# Tuning a nanobody against a GSKIP domain-containing protein

The target is a GSKIP domain-containing protein from Symbiodiniaceae.

Target sequence: MLEPRPLAEDLYHYKEHYQDMFHELEIIRAVPGEPTAHFRLVSRLPSRRTVEVLLSESAFHVQKDSQEESTLRDAKFESFEQLLSSLDGAEVFGTRLCDLVSQRLREDAGDAKSEADDADL

Starting nanobody, numbered sequentially along its chain: EVQLVESGGGLVQPGGSLRLSCAASGRISGLYMMGWYRQAPGKGRELVAGIFGETGATGYADSVKGRFTISRDNAKNTLYLQMNSLRPEDTAVYYCAFVTFDSYFGLGNLHAYWGQGTLVTVSS

Folding the sequences together gives this model.
């Protein structure tokens, strides 16, 4: 019996749409209907830090961290963005996400009638 | 659904300072970015600075790093841009943006709310 829990879809979505925010996202286990999913995330250079994360309805729960003196092991985050911010540090995360959001907004701008009107002031 | 009201633009001499404000109203929940974009005459709209709701993380365009500071007053739902050491090339219409991330699609489906824009002119 499959319950409508989108955790597996969320992981595939992060892997597809957030790929500029990390080096690699490996899905270890993502079975539709299960209450948890499990993935490994490798940060971009220069850190190249690896974490293993248990995803549930309530949290991204860091299970493992390649950094010897981990500040993230056993930490829980409410969103993928909070996890990324903690992994990479706020300055690096903020710059990367701002750039990605801005790129996406530019790709959509041709169809954005109201935004175009505001820009003509 | 979010409404944005901008203020603080004006004419200023090079080296001067201005503080832009953007009051946000409406339901603010979930994952979002607030930011400042600008559009100079004859150019496209470009990012100036952004700040992320729950994390507080910030990002800046290279051209403004060290001179501009984005901040937010959560109690007032107000976004600020402190602009110091202003240069003629900072002349532009500045827009406040509120960008929501879809709960199911995240960055795959963004929705942006924009303010009306406020003109900043840096000229001697």
């Amino acid at each position: 019996m499959l319950e409508p829990r989108p955790l597996a879809e969320d992981l595939y979505h992060y892997k597809e749409h957030y790929q500029d925010m990390f080096h690699e996202l490996e899905i270890i286990r993502a079975v539709p209907g299960e209450p948890t999913a499990h993935f490994r995330l490798v940060s971009r250079l220069p850190s190249r830090r690896t974490v293993e994360v248990l995803l549930s309805e309530s949290a991204f729960h860091v299970q493992k961290d390649s950094q010897e003196e981990s500040t993230l092991r056993d930490a829980k985050f409410e969103s993928f963005e909070q996890l990324l911010s903690s992994l990479d540090g706020a300055e690096v995360f903020g710059t990367r996400l701002c750039d990605l959001v801005s790129q996406r907004l530019r790709e959509d701008a041709g169809d954005a009638k109201s935004e175009a009107d505001d820009a003509d002031l | 659904e979010v409404q944005l009201v901008e203020s603080g633009g004006g004419l200023v001499q090079p080296g001067g300072s201005l503080r832009l404000s953007c009051a946000a109203s409406g339901r603010i929940s979930g994952l979002y970015m607030m930011g400042w974009y600008r559009q100079a005459p004859g150019k496209g709209r470009e990012l100036v600075a952004g700040i992320f709701g729950e994390t507080g993380a910030t990002g800046y365009a290279d051209s403004v790093k060290g001179r501009f500071t984005i901040s937010r007053d959560n109690a007032k739902n107000t976004l600020y841009l402190q602009m110091n050491s202003l240069r003629p090339e900072d002349t532009a219409v500045y827009y406040c943006a509120f960008v929501t991330f879809d709960s199911y699609f995240g960055l795959g489906n963004l929705h942006a709310y924009w303010g009306q824009g406020t003109l900043v002119t840096v000229s001697s």

All structures and effects on binding described here come from computation, not measurement.

## 1. G59→L

Swapping G59→L in CDR2 makes a far poorer predicted binder. The glycine only grazes target G94, T95 and C98, and with leucine the nanobody cannot be placed reliably. There is probably too little room against this helix for a bulky side chain.

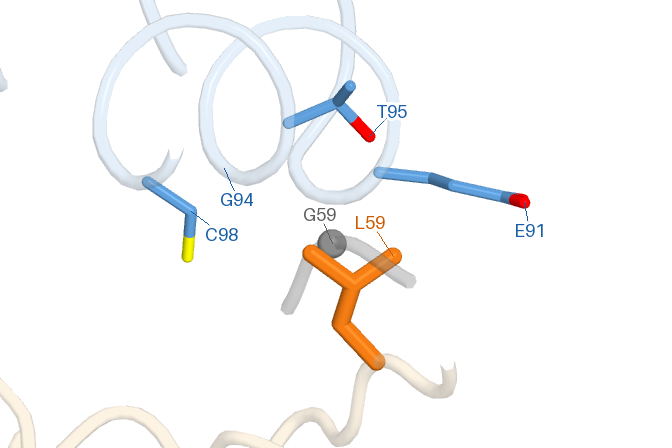
G59→L near target G94, T95 and C98, with the old side chain gray, the new one orange and target residues blue. In every panel, a dashed line is a polar contact in that particular model; some don't hold up in repeat predictions, and the text doesn't count them.

## 2. F52→M

F52→M, also in CDR2, is expected to reduce affinity. Phenylalanine covers target G94, L97 and C98, whereas methionine keeps only L97, and CDR3 loses its backbone hydrogen bonds to target H13. A broad ring may suit the flat patch around the target's glycine better than a flexible chain.

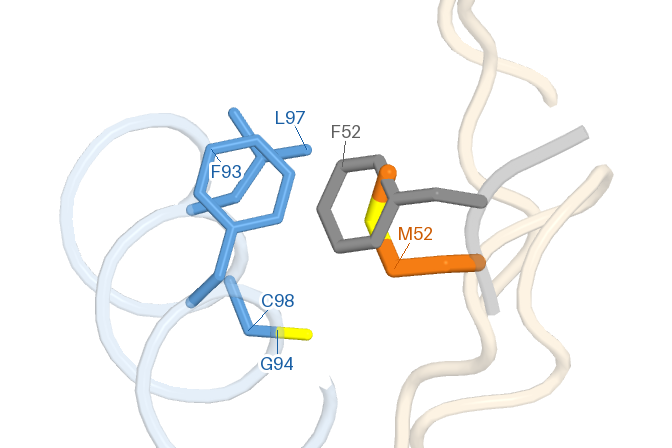
F52→M beside target F93, G94, L97 and C98.

## 3. G59→P and L107→A

Combining G59→P in CDR2 with L107→A in CDR3 gives a much poorer predicted binder, with no dependable bound structure. Alanine cannot match leucine's hydrophobic reach toward target Y18, L97 and L100, while proline could crowd the target or strain CDR2. Either swap may be responsible.

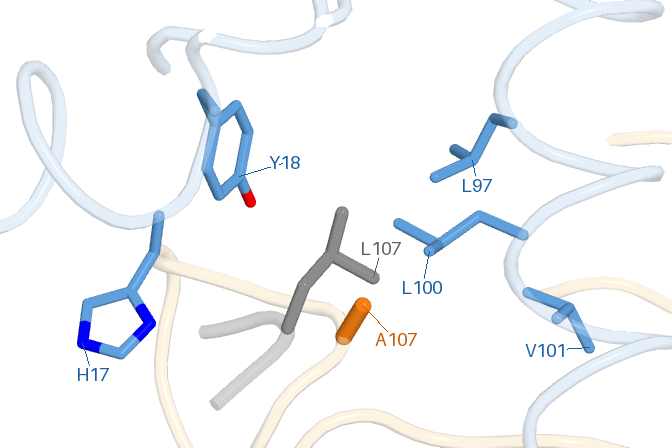
L107→A with target Y18, L97 and L100.

## 4. L31→P and G53→I

With L31→P in CDR1 and G53→I in CDR2, the design is a better predicted binder and becomes the parent sequence. Leucine's contact with target E81 disappears, and neither new residue consistently touches the target.

The benefit may be indirect, since both swaps restrict backbone freedom. Binder F52 trades target C98 for E81 and F93, while binder F105 now rests against target H13, replacing CDR3's backbone hydrogen bonds there. Neither swap can take the credit alone.

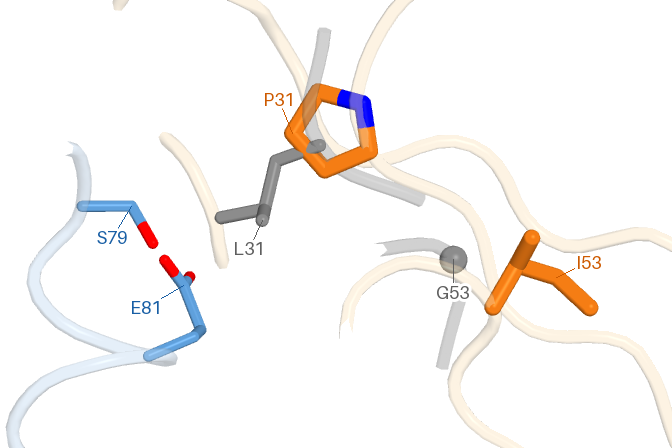
L31→P and G53→I with target S79 and E81.

## 5. Y104→F and F105→L

The CDR3 pair Y104→F and F105→L is expected to reduce affinity. The new phenylalanine still touches target R5, but lacks tyrosine's hydrogen bond to target E9 and its backbone bond to R5. Next door, leucine replaces packing against target H13 with a backbone hydrogen bond. The missing tyrosine hydroxyl may matter, though its effect is not isolated.

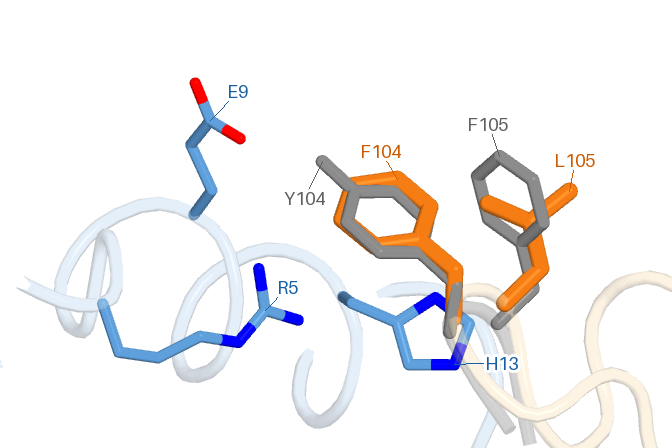
Y104→F and F105→L near target R5, E9 and H13.

## 6. E54→N and A57→I

In CDR2, E54→N plus A57→I yields a poorer predicted binder. Asparagine loses glutamate's hydrogen bonds to target S79 and Q82, and isoleucine keeps target F93 but lets go of A90. The nanobody also shifts, plausibly because of the lost bonds, the added bulk or both.

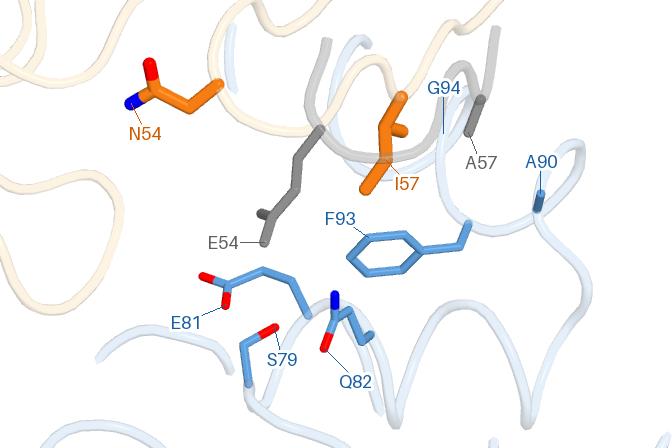
E54→N and A57→I with target S79, Q82, A90 and F93.

## 7. A57→G and F101→N

A57→G in CDR2 and F101→N in CDR3 leave predicted affinity about the same, and the parent sequence stays. Alanine's contacts with target A90 and F93 vanish, as do phenylalanine's with target L97 and V101. However, the nanobody resettles with its Y32 touching and hydrogen bonding to target E81, which may compensate.

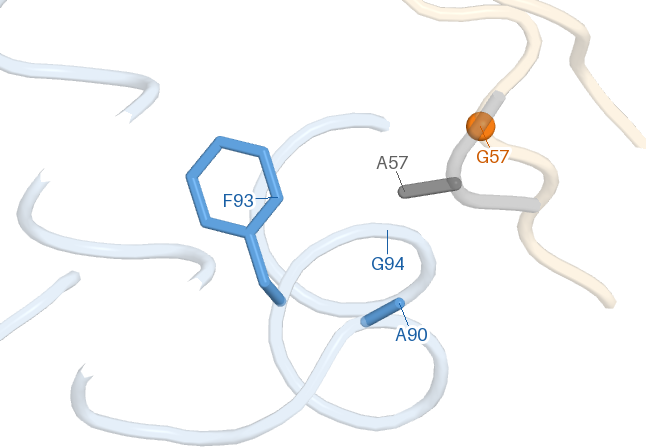
A57→G beside target A90, F93 and G94.

## 8. F101→Y and G108→L

Together, F101→Y and G108→L in CDR3 are expected to reduce affinity sharply. Tyrosine gives up target L97 and V101 and only skims E81, while leucine, like glycine, hardly engages target H17 and R104. The nanobody moves, losing its Y104 backbone bond to target R5. A hydroxyl may be unwelcome on the hydrophobic patch, or the loop may need glycine's flexibility.

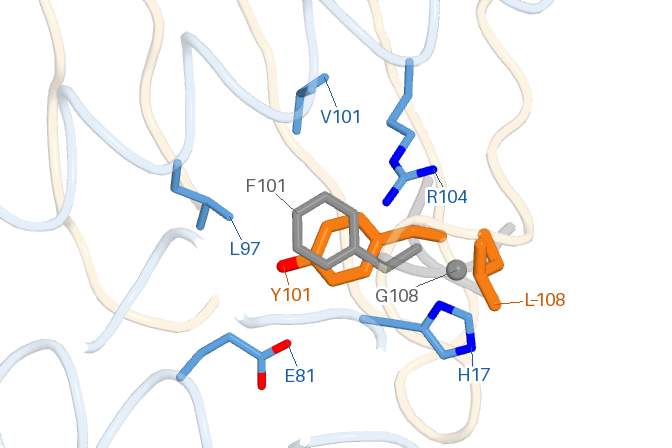
F101→Y and G108→L with target H17, E81, L97, V101 and R104.

## 9. E54→G

On its own, E54→G makes a poorer predicted binder. CDR2 loses the hydrogen bonds to target S79 and Q82, and neighboring binder residues shed contacts too. Glutamate apparently earns its place despite sitting near the negative charge of target E81.

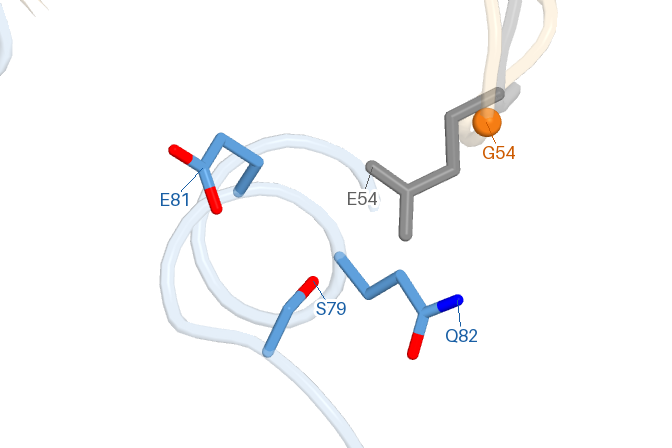
E54→G near target S79, E81 and Q82.

## 10. T55→Q

The CDR2 swap T55→Q is expected to reduce affinity. Threonine nestles against target Q82 and S85, but the longer glutamine merely brushes Q82. A compact, branched side chain seems the better fit.

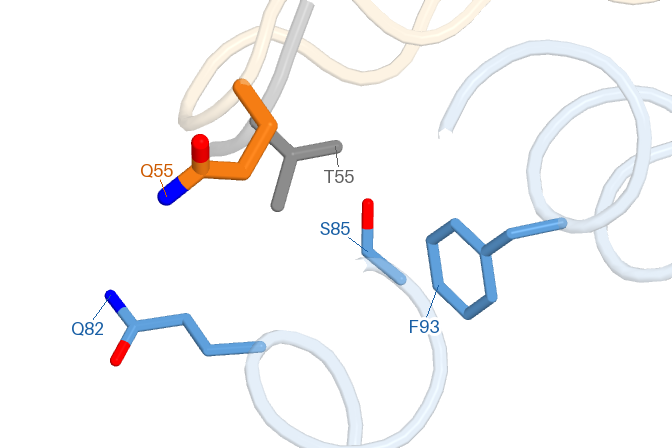
T55→Q with target Q82, S85 and F93.

## 11. V99→T

Introducing V99→T in CDR3 produces a poorer predicted binder. Valine sits against target V101 and L105, and threonine scarcely meets either. Binder Y37 also loses its hydrogen bond to target S102. Valine and threonine are similar in shape, so the likely problem is a polar hydroxyl facing a hydrophobic stretch of helix.

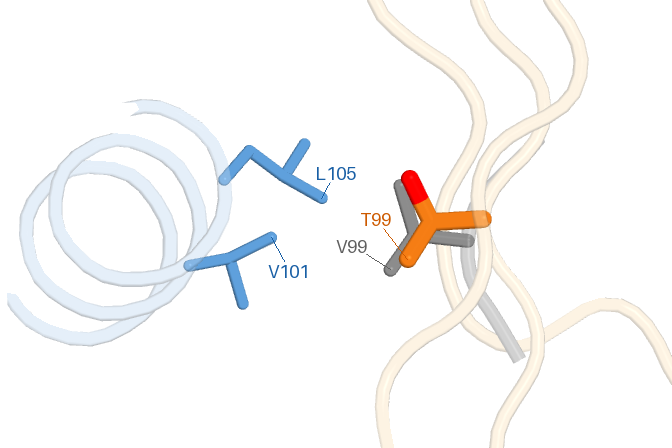
V99→T beside target V101 and L105.

## 12. Y104→P

Y104→P in CDR3 is expected to reduce affinity. Tyrosine's contacts with target R5 and E9 disappear, the nanobody shifts, and its F101 leaves target L97. Proline offers no aromatic ring, hydroxyl or backbone NH, and may also bend the loop unfavorably.

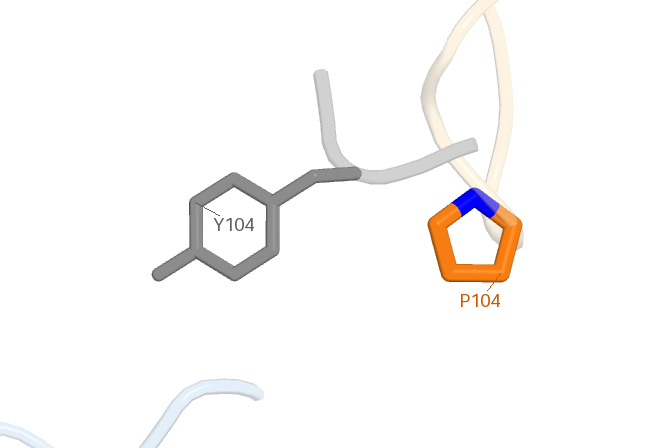
Y104→P, with the old binder overlaid on the new pose and no target residue close enough to draw.

## 13. M33→L

Changing CDR1 with M33→L is expected to enhance affinity, and this design becomes the parent sequence. Both side chains touch target C98 and V101. Elsewhere, binder L47 gains target S102 while several contacts go, including binder Y37's hydrogen bond to that serine. The contacts do not explain the gain, though leucine may fill the same space with less flexibility to lose.

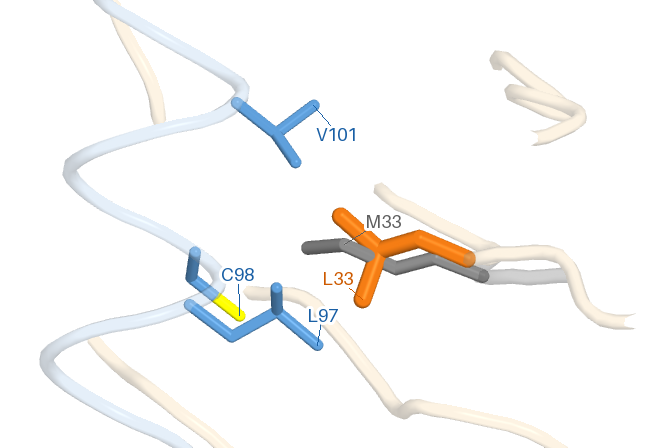
M33→L with target L97, C98 and V101.

## 14. G106→A

Adding one methyl group to CDR3 through G106→A gives a far poorer predicted binder. Glycine lightly touches target Y18, and alanine lightly touches target H13. Farther away, binder L33 and L47 lose target V101 and S102, respectively. Such faint local contacts suggest that glycine's real job is allowing a particular loop shape.

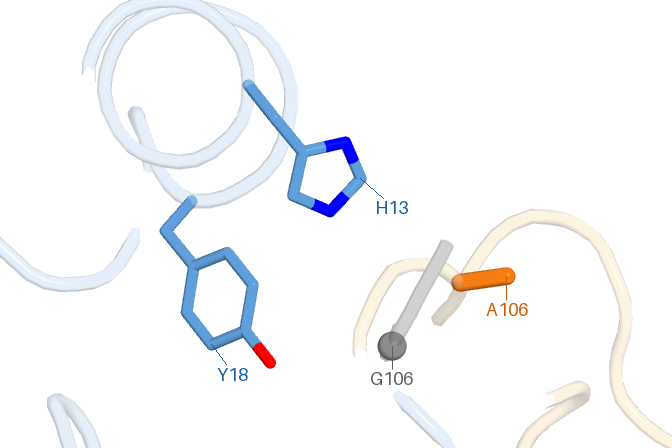
G106→A near target H13 and Y18.

## 15. F105→I

With F105→I in CDR3, the design is a poorer predicted binder. Isoleucine leans on target H13 just as phenylalanine does. Binder L107 regains target L100 while binder L47 loses target S102, an exchange that offers no clear explanation.

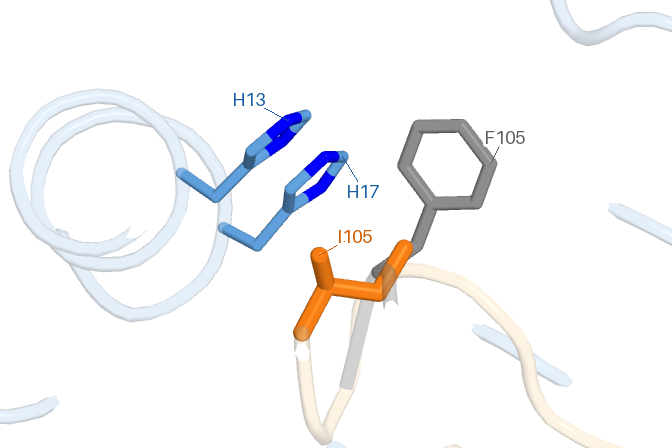
F105→I beside target H13 and H17.

## 16. F101→M and F105→I

Pairing F101→M with F105→I in CDR3 is expected to enhance affinity, and both swaps are kept. Methionine gives up target L97 and only grazes V101, but isoleucine now contacts target R5, D10 and Y14 as well as H13. The backbone of binder L107 trades its hydrogen bond to target R104 for bonds to H13 and Y18.

Because F105→I alone lowers predicted affinity, methionine makes the difference in this setting, perhaps by letting the loop reseat. Whether it would help without isoleucine is untested.

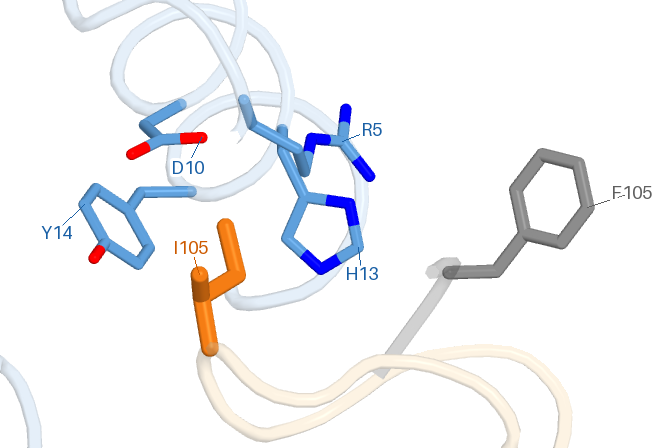
F105→I with target R5, D10, H13 and Y14, the old binder overlaid on the new pose.

## The resulting nanobody

Design 16 is the best overall and a far better predicted binder than the start, with a confidently modelled interface. It carries L31→P, M33→L, G53→I, F101→M and F105→I.

Final sequence: EVQLVESGGGLVQPGGSLRLSCAASGRISGPYLMGWYRQAPGKGRELVAGIFIETGATGYADSVKGRFTISRDNAKNTLYLQMNSLRPEDTAVYYCAFVTMDSYIGLGNLHAYWGQGTLVTVSS

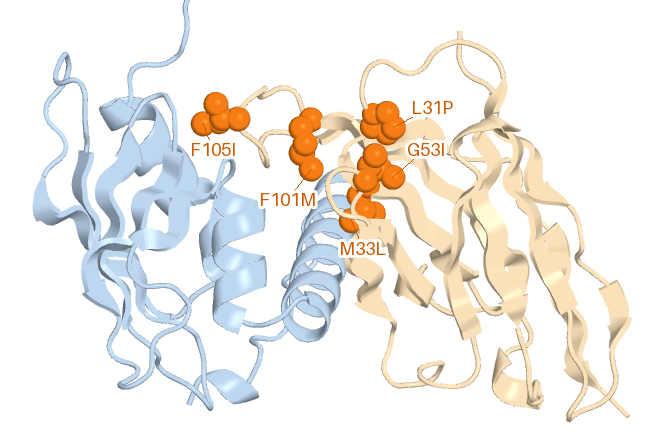
The final complex, with the target pale blue, the binder pale orange and side chains that differ from the start as orange spheres.

## What this target wants

The predictions favor hydrophobic side chains along the target helix from F93 to L105. On the binder, that means an aromatic ring at 52, leucine at 33 and nonpolar valine at 99, with L107 bridging this helix and target Y18. Isoleucine at binder position 105 covers the patch around target H13, but is favored only alongside methionine at 101.

Around that core, the models prefer binder E54 for hydrogen bonds to target S79 and Q82, compact threonine at 55, and tyrosine at 104 beside target R5. Binder P31 and I53 help as a pair, apparently through loop shape.

The predictions argue against replacing the binder's glycines at 59 and 106, adding polarity at 99 or putting proline at 104. Shrinking its L107 or enlarging its A57 or G108 also looks risky, though those swaps appear only in pairs.